Mutating an antibody Fv against a BolA family transcriptional regulator

The target, a BolA family protein from Pseudomonadota: MNIAQFLKDKFPDAEISADGADCSTRLLIVSSHFEGLPTLARHRLVMSSLKEQFQSGEVHALSLETKTPSEIS

The starting Fv: VH: EVKLQESGGGLVQPGGSMKLSCVASGFTFSDEVMSWVRQSPEKGLEWVAEIDRPKDGSATHYAESVKGKFIISRDDSKSRLYLQMNSLRAEDTGIYYCVLESLTNPPEDYWGQGTSVTVSS VL: DIQLTQSPAFMAASPGEKVTITCSVSSSSIYDDVHWYQQKSETSPKPWIYGTSLLVSGVPVRFSGSGSGTSYSLTISSMEAEDAATYYCQQKDYVPITFGGGTKLEIK

In silico complex, binder last:
């Protein structure tokens, strides 16, 4: 499964930029779901959606950047 | 190879102040959110404070019980985390842990060995 | 604030017994994340189970975690002497992050 598409289903309003090969992925996620959340809380929200993928080895490494739309405008 | 080492604890009188330090190694300190958690027999484990990465403005968040009394800070050039504790009271007695919940290598979670703080007359 | 209530506060188990420790959460979590720590005397808490059911590397497979909503548990399928410790549950979906009061587990 494509990690960016999987996360897009969980966060439909999100703008997701993905870079990387195989099981290593670098993501920028822009979503209004992050409004009011400190950095760790945003990362936990994303990581909870990927628990099985880390367990299975589909994702070995993931680098996240999480922003709200207002933080990038 | 992540290592976190706390220091600066000890005995202090009520109303006093104390500054804790945590030296970090084995990871890029400025890429991580850092936090303090304390433990006492009466109250168990309590999250105390966290401080964001410098690129996120080093934003701070505190437990209500310490807000206005404690100040978390970081010196990224020295890979050190600090906790300035003011107006100390008996309920602040406990072991204080430096904690890393890794942003760059999730789901890794690392705790130091702790430094003991006793607030007693 | 989300409160976590652990039960029992204390228990003892003989070698080979099944052990179940519970953690009750005062409100449902959006992503059902409860984490468990093991702590032995004179040491810091060690991560043990994350994301409700995922074992930290090196944790014996006799440990398992389960739960959803407001009810979570840690289970040891067959108690061993080295499992004697205090176990804490934690939620970190919402700030402030909160912990259960702990369950002290002793070997008989």
């Amino acid at each position: 499964m494509n990690i960016a598409q999987f996360l897009k289903d969980k966060f439909p309003d999100a703008e997701i930029s993905a870079d990387g090969a195989d099981c290593s992925t670098r993501l920028l996620i822009v979503s209004s779901h992050f409004e009011g959340l400190p950095t760790l809380a945003r990362h936990r929200l994303v990581m909870s959606s990927l628990k099985e993928q880390f367990q299975s080895g589909e994702v070995h490494a993931l680098s996240l950047e999480t922003k709200t739309p207002s933080e990038i405008s | 190879e992540v290592k976190l080492q706390e220091s600066g604890g000890g005995l202090v009188q009520p109303g006093g102040s104390m500054k804790l330090s945590c030296v970090a190694s084995g990871f890029t300190f400025s890429d991580e959110v850092m936090s303090w958690v304390r433990q006492s027999p009466e109250k168990g484990l309590e999250w105390v404070a966290e401080i964001d990465r410098p690129k996120d403005g080093s934003a701070t968040h505190y437990a209500e019980s310490v807000k206005g009394k404690f100040i978390i800070s970081r010196d990224d050039s020295k890979s050190r985390l600090y906790l300035q504790m003011n107006s100390l009271r008996a309920e602040d007695t406990g072991i204080y842990y430096c904690v890393l919940e890794s942003l760059t290598n999730p789901p890794e979670d690392y705790w130091g060995q702790g430094t003991s703080v006793t607030v007693s007359s | 604030d989300i409160q976590l209530t652990q039960s029992p506060a204390f228990m003892a188990a003989s070698p080979g017994e099944k052990v179940t420790i519970t953690c009750s959460v005062s409100s449902s979590s959006i992503y059902d994340d409860v984490h468990w720590y093991q702590q032995k005397s004179e040491t810091s808490p060690k991560p043990w189970i994350y994301g409700t059911s995922l074992l930290v590397s090196g944790v014996p497979v006799r440990f398992s975690g389960s739960g959803s909503g407001t009810s979570y548990s840690l289970t040891i399928s067959s108690m061993e002497a080295e499992d004697a410790a205090t176990y804490y549950c934690q939620q970190k979906d919402y700030v402030p992050i909160t912990f259960g009061g702990g369950t002290k587990l002793e070997i008989k």

The Fv sits on a largely helical stretch of the target from P38 to Q55, while its heavy CDR2 forms salt bridges with E65 and K67. Antibody residues are always labelled heavy or light, and unlabelled residues are the target's. Numbering is sequential along each chain. All structures and binding changes here are computed, with nothing measured at the bench.

The first variant, heavy V33T with light Y50M, is predicted to be very harmful. Heavy V33 rests against T39 and L40, whereas light Y50 is a framework residue without a stable target contact. Added polarity beside L40 may be costly, but the variant cannot be placed reliably, and either mutation could be responsible.

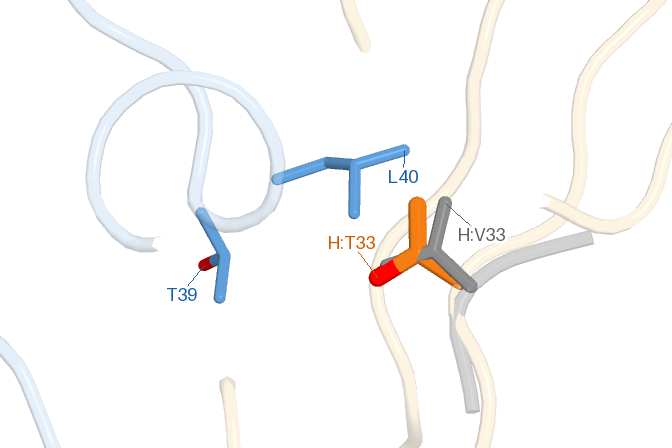
Heavy V33T is shown with the old side chain gray, the new one orange, and target T39 and L40 blue. Dashes in these pictures mark polar contacts in a single prediction; the text follows the consensus of the predictions, so the two can differ.

Light L54N underperforms in silico. The leucine, in CDR2, lies against Q55. Asparagine offers less nonpolar surface, although its own contacts are uncertain.

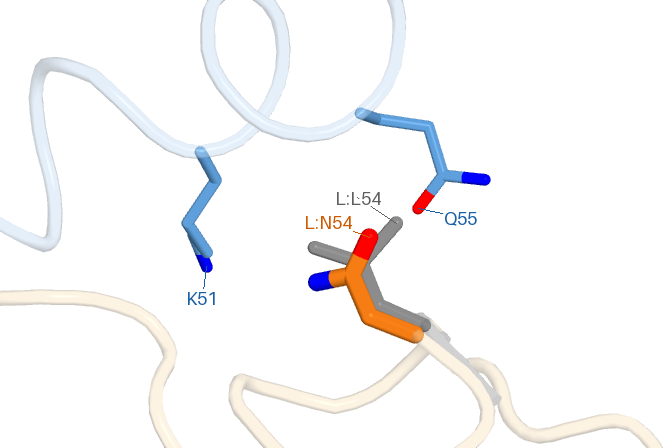
Light L54N is overlaid on the parent's pose, near K51 and Q55.

With heavy L103F and light K92G, predicted binding is weaker. Heavy L103 nestles among T39, L40 and H43, and light K92 leans on R44. A bulkier ring or the missing lysine side chain could disturb that fit, but no dependable pose settles the matter.

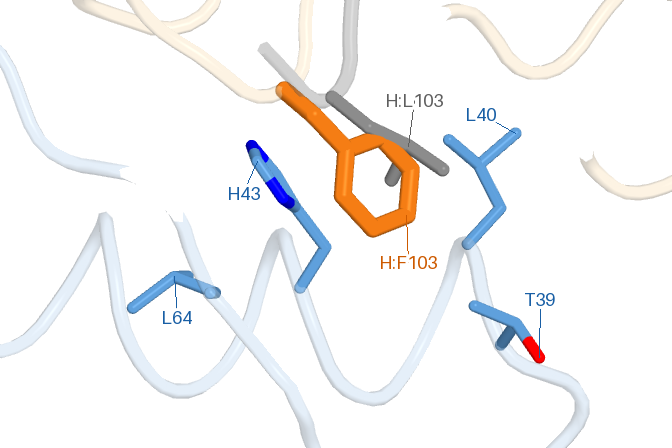
Heavy L103F appears with T39, L40, H43 and L64.

Heavy D56E, heavy T104L and light Y31I are together predicted to be deleterious. In the parent, heavy D56 pairs with K67, light Y31 covers L45 and S48, and heavy T104 has no consistent partner. The new contacts are unresolved.

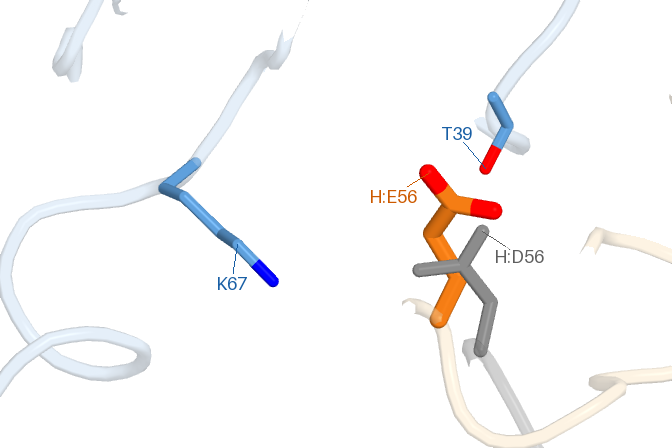
Heavy D56E is drawn with T39 and K67.

Combining heavy R53H, heavy L103F and heavy P106L makes predicted binding much weaker. Histidine, shorter and mostly uncharged, probably cannot keep the arginine's salt bridge to E65, and the proline against M47 may have stiffened CDR3. Both are inferences, since the variant's placement is uncertain.

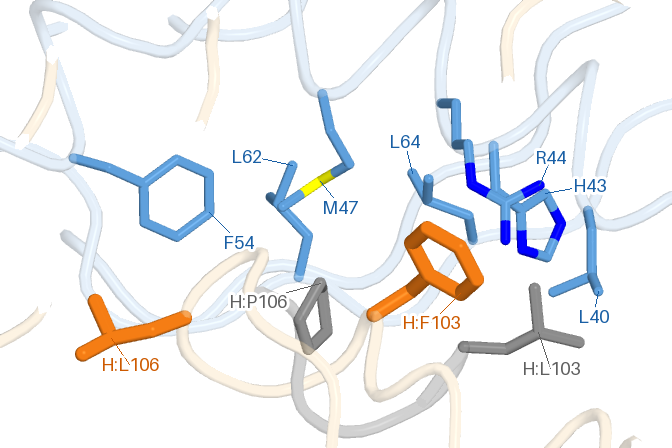
Heavy L103F and heavy P106L appear with L40, H43, M47 and F54.

Heavy V33F, heavy D52T and light K92W are predicted to be harmful as a set. The original residues meet T39, L40 and R44, with heavy D52 hydrogen bonding to T39. Two large rings may crowd this area, though there is no trustworthy pose to check.

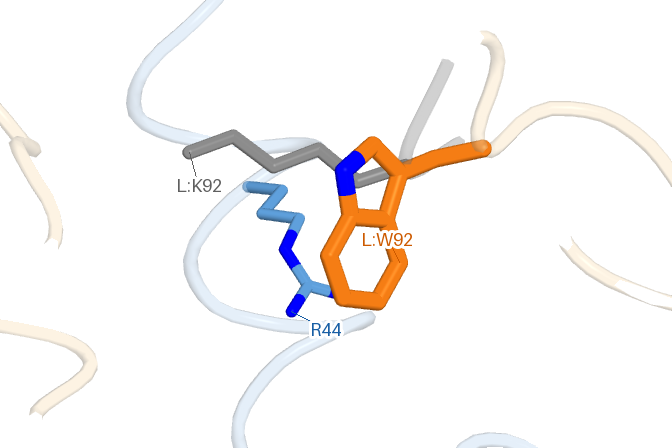
Light K92W is overlaid on the parent's pose, beside R44.

Heavy D56G plus heavy L103F underperforms in silico. Glycine gives up the K67 salt bridge, and the phenylalanine touches L40, H43 and M47 but leaves T39. The Fv shifts, bringing heavy N105 onto F54 and taking heavy P106 off M47. The gains apparently do not cover the losses.

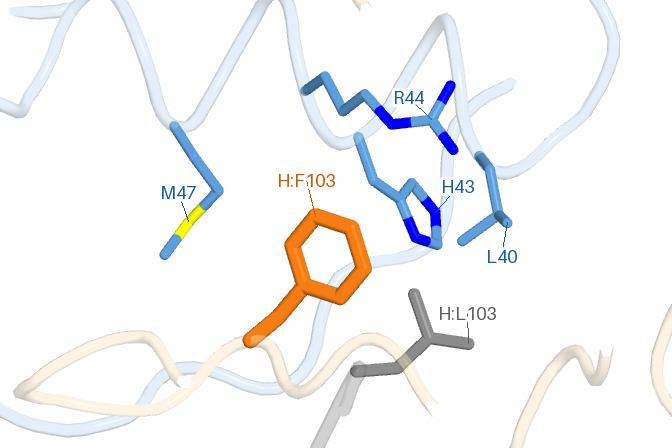
Heavy L103F appears with L40, H43, R44 and M47, the parent overlaid on the new pose.

Heavy K55Y, heavy L103I and light L54D are predicted to be strongly deleterious. They remove a positive partner for E65, reshape the side chain at L40 and H43, and put a charge where leucine meets Q55. Where the replacements sit is unclear. The starting Fv is still the parent sequence.

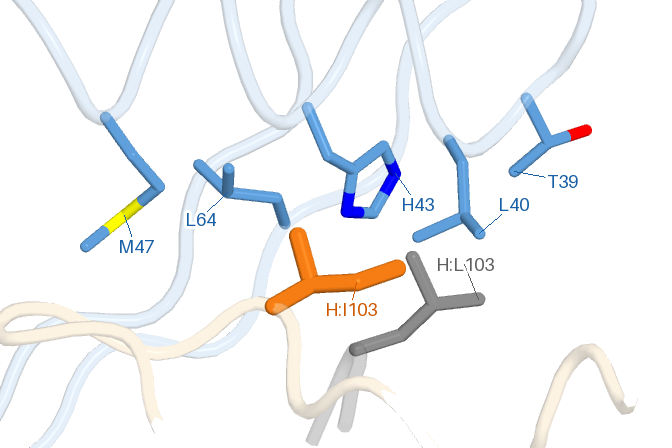
Heavy L103I is overlaid on the parent's pose, near T39, L40 and H43.

With heavy N105I and light K92Y, predicted binding is stronger. The asparagine has no lasting contact, whereas isoleucine settles among H43, M47, F54, L62 and L64, and its backbone hydrogen bonds to that of strand residue L62. This largely hydrophobic patch plausibly suits an aliphatic side chain. Light Y92 lies against R44 and hydrogen bonds to it, without lysine's like charge. The pose shifts, adding backbone hydrogen bonds from heavy CDR3 to H43 and R44, while heavy E101 loses its R44 salt bridge. The two mutations' contributions cannot be separated, and both enter the parent sequence.

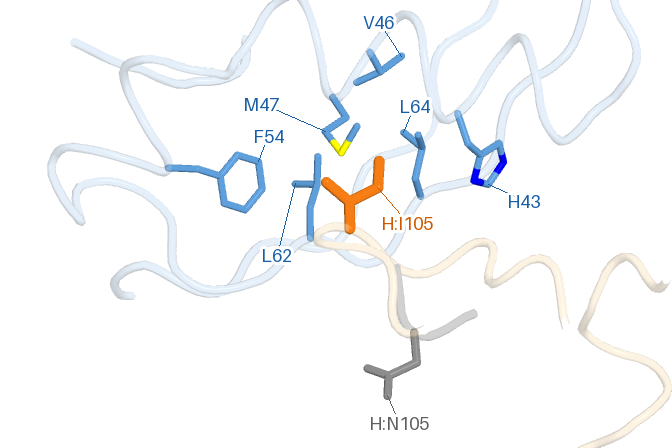
Heavy N105I appears with H43, M47, F54, L62 and L64, the parent overlaid on the new pose.

Heavy E50K with light T52Y underperforms badly in silico. Heavy E50 only grazes P38 and L40, as light T52 does K51. These faint contacts do not explain the drop, and the variant has no reliable pose.

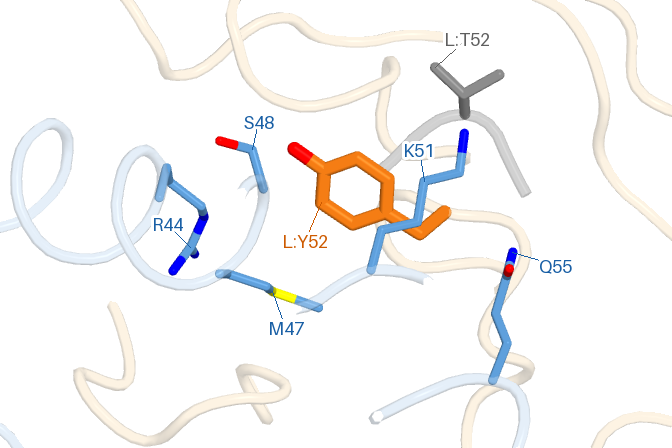
Light T52Y is drawn with M47, S48, K51 and Q55.

Heavy L103I alone is predicted to be harmful. Isoleucine keeps the packing and backbone hydrogen bond at H43 but loses T39 and L40. Although neighbours pick up contacts, branching nearer the backbone seems to fit this helix less well.

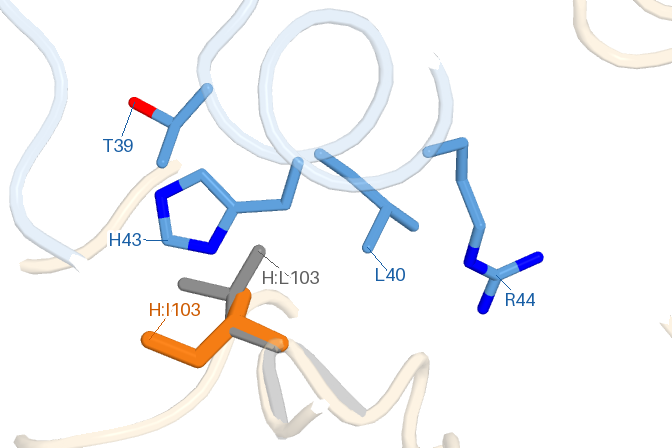
Heavy L103I appears with T39, L40, H43 and R44.

Light Y94P outperforms its parent in silico. The tyrosine has no regular partner, while proline tucks against A41 and may steady light CDR3. Heavy V33 regains L40, and light D32 gains a backbone hydrogen bond to K51 as light D33 lets go of S48 and K51. The mutation is carried forward.

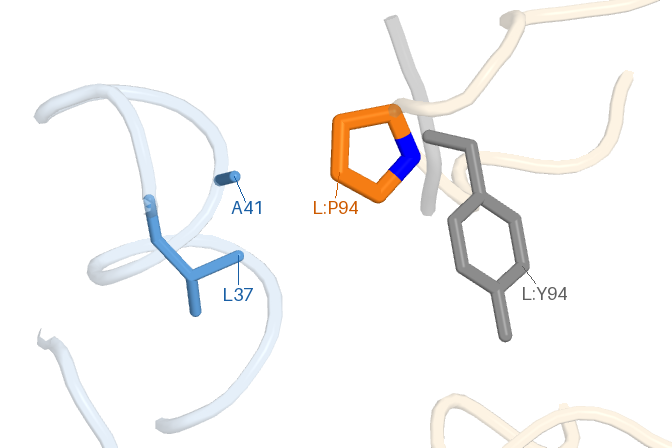
Light Y94P is shown beside L37 and A41.

Heavy I105P with light Y92L gives much weaker predicted binding. Proline, which lacks an amide hydrogen, loses the backbone bond to L62 along with the H43 and L64 contacts. Light L92 keeps R44 but no longer reaches L40. The Fv also moves, separating heavy R53 from E65, so the damage may have several sources.

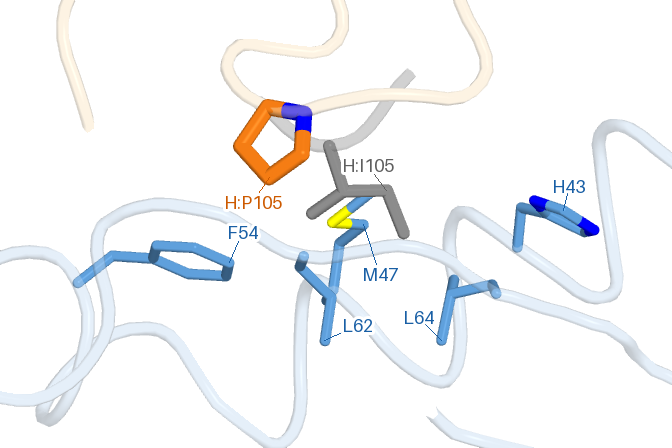
Heavy I105P appears with H43, M47, F54, L62 and L64.

Heavy L103I, light Y31I and light L54N are predicted to be very harmful together. Heavy I103 loses T39, and light N54 merely brushes F54, where the leucine rests. Light I31 keeps none of the tyrosine's contacts with A41, R44, L45 and S48. Loosening several points at once probably explains the size of the drop.

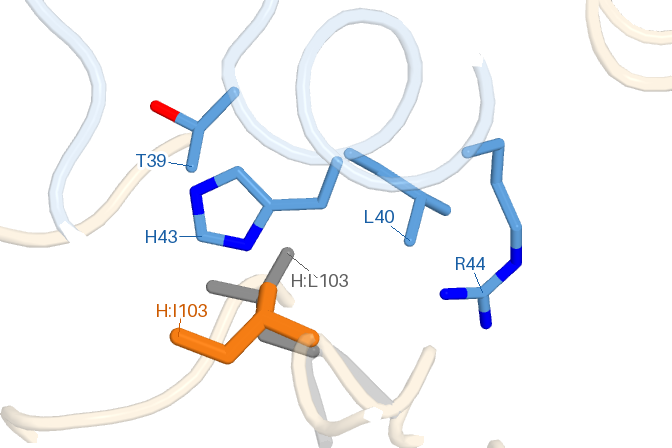
Heavy L103I is drawn with T39, L40, H43 and R44.

Light L54N by itself is now predicted to be neutral. Packing against F54 gives way to glancing contacts with K51, F54 and Q55. The same mutation hurts the starting Fv, so perhaps the remodelled interface depends less on this leucine. The parent sequence stays unchanged.

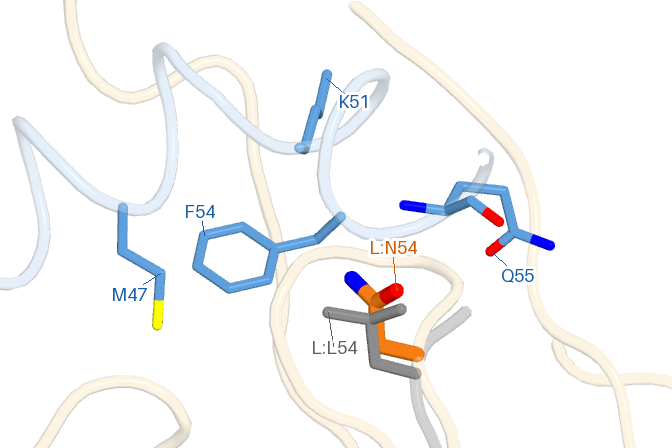
Light L54N appears with M47, K51, F54 and Q55.

Heavy E101A is predicted to be harmless. Alanine touches L40 as the glutamate does, suggesting that the carboxylate, no longer paired with R44, is dispensable. This variant is not kept.

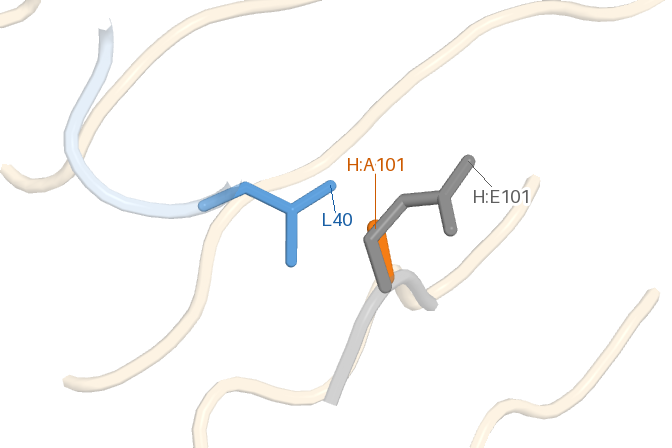
Heavy E101A is shown beside L40.

Heavy E101A, heavy T104S and light Y31I are jointly predicted to be beneficial. Heavy A101 still meets L40, and heavy S104 skims R44 like the threonine. Light I31 gives up the tyrosine's hydrogen bonds but this time lies against A41, R44 and L45, while light D33 recovers its K51 salt bridge. No single mutation can be credited, and all three join the parent sequence.

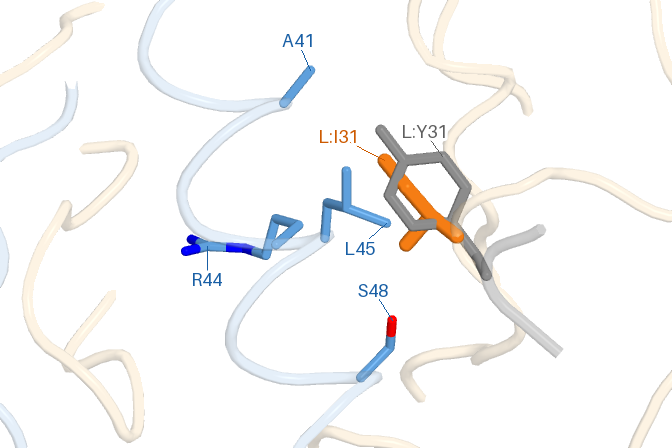
Light Y31I appears with A41, R44, L45 and S48.

With heavy D56Y, heavy I105L and light T52K, predicted binding is far weaker. The mutations replace a hydrogen bond partner of T39, reshape the side chain in the hydrophobic patch, and add positive charge near K51. Any could matter, but the new pose is too uncertain to tell.

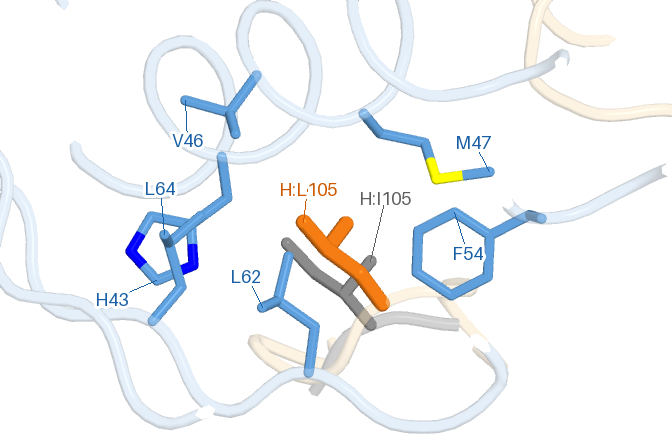
Heavy I105L is drawn with H43, M47, F54, L62 and L64.

The best design carries heavy E101A, T104S and N105I with light Y31I, K92Y and Y94P. It far outperforms the start in silico, with moderate confidence in its predicted interface.

Its sequence: VH: EVKLQESGGGLVQPGGSMKLSCVASGFTFSDEVMSWVRQSPEKGLEWVAEIDRPKDGSATHYAESVKGKFIISRDDSKSRLYLQMNSLRAEDTGIYYCVLASLSIPPEDYWGQGTSVTVSS VL: DIQLTQSPAFMAASPGEKVTITCSVSSSSIIDDVHWYQQKSETSPKPWIYGTSLLVSGVPVRFSGSGSGTSYSLTISSMEAEDAATYYCQQYDPVPITFGGGTKLEIK

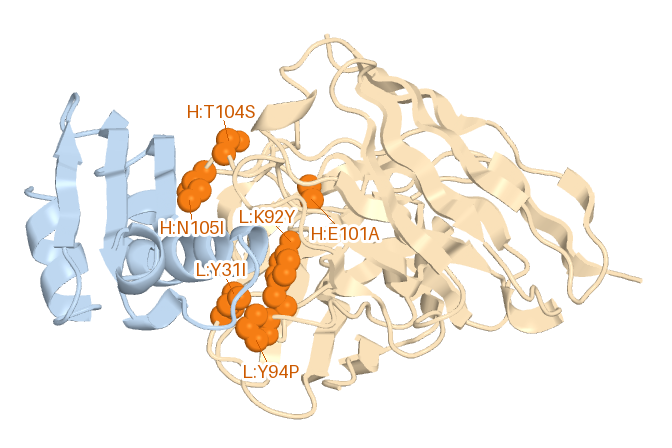
The final complex shows the target pale blue, the Fv pale orange, and side chains changed from the start as orange spheres.

The predictions favor a heavy CDR3 that combines aliphatic packing with backbone hydrogen bonds: leucine at heavy 103 against T39, L40 and H43, and isoleucine at heavy 105 among M47, F54, L62 and L64. They also favor proline at light 94 beside A41 and, in the combinations tried, tyrosine at light 92 on R44 and isoleucine at light 31 by L45. Complementary charges surround this core, with heavy R53 and heavy K55 facing E65, heavy D109 facing R44, and light D32 and light D33 facing K51. Alanine is enough at heavy 101.

The predictions argue directly against isoleucine at heavy 103. With less certainty, because these come only in combinations, they also disfavor phenylalanine there, proline or leucine at heavy 105, removing the positive partners of E65, and adding a lysine beside K51.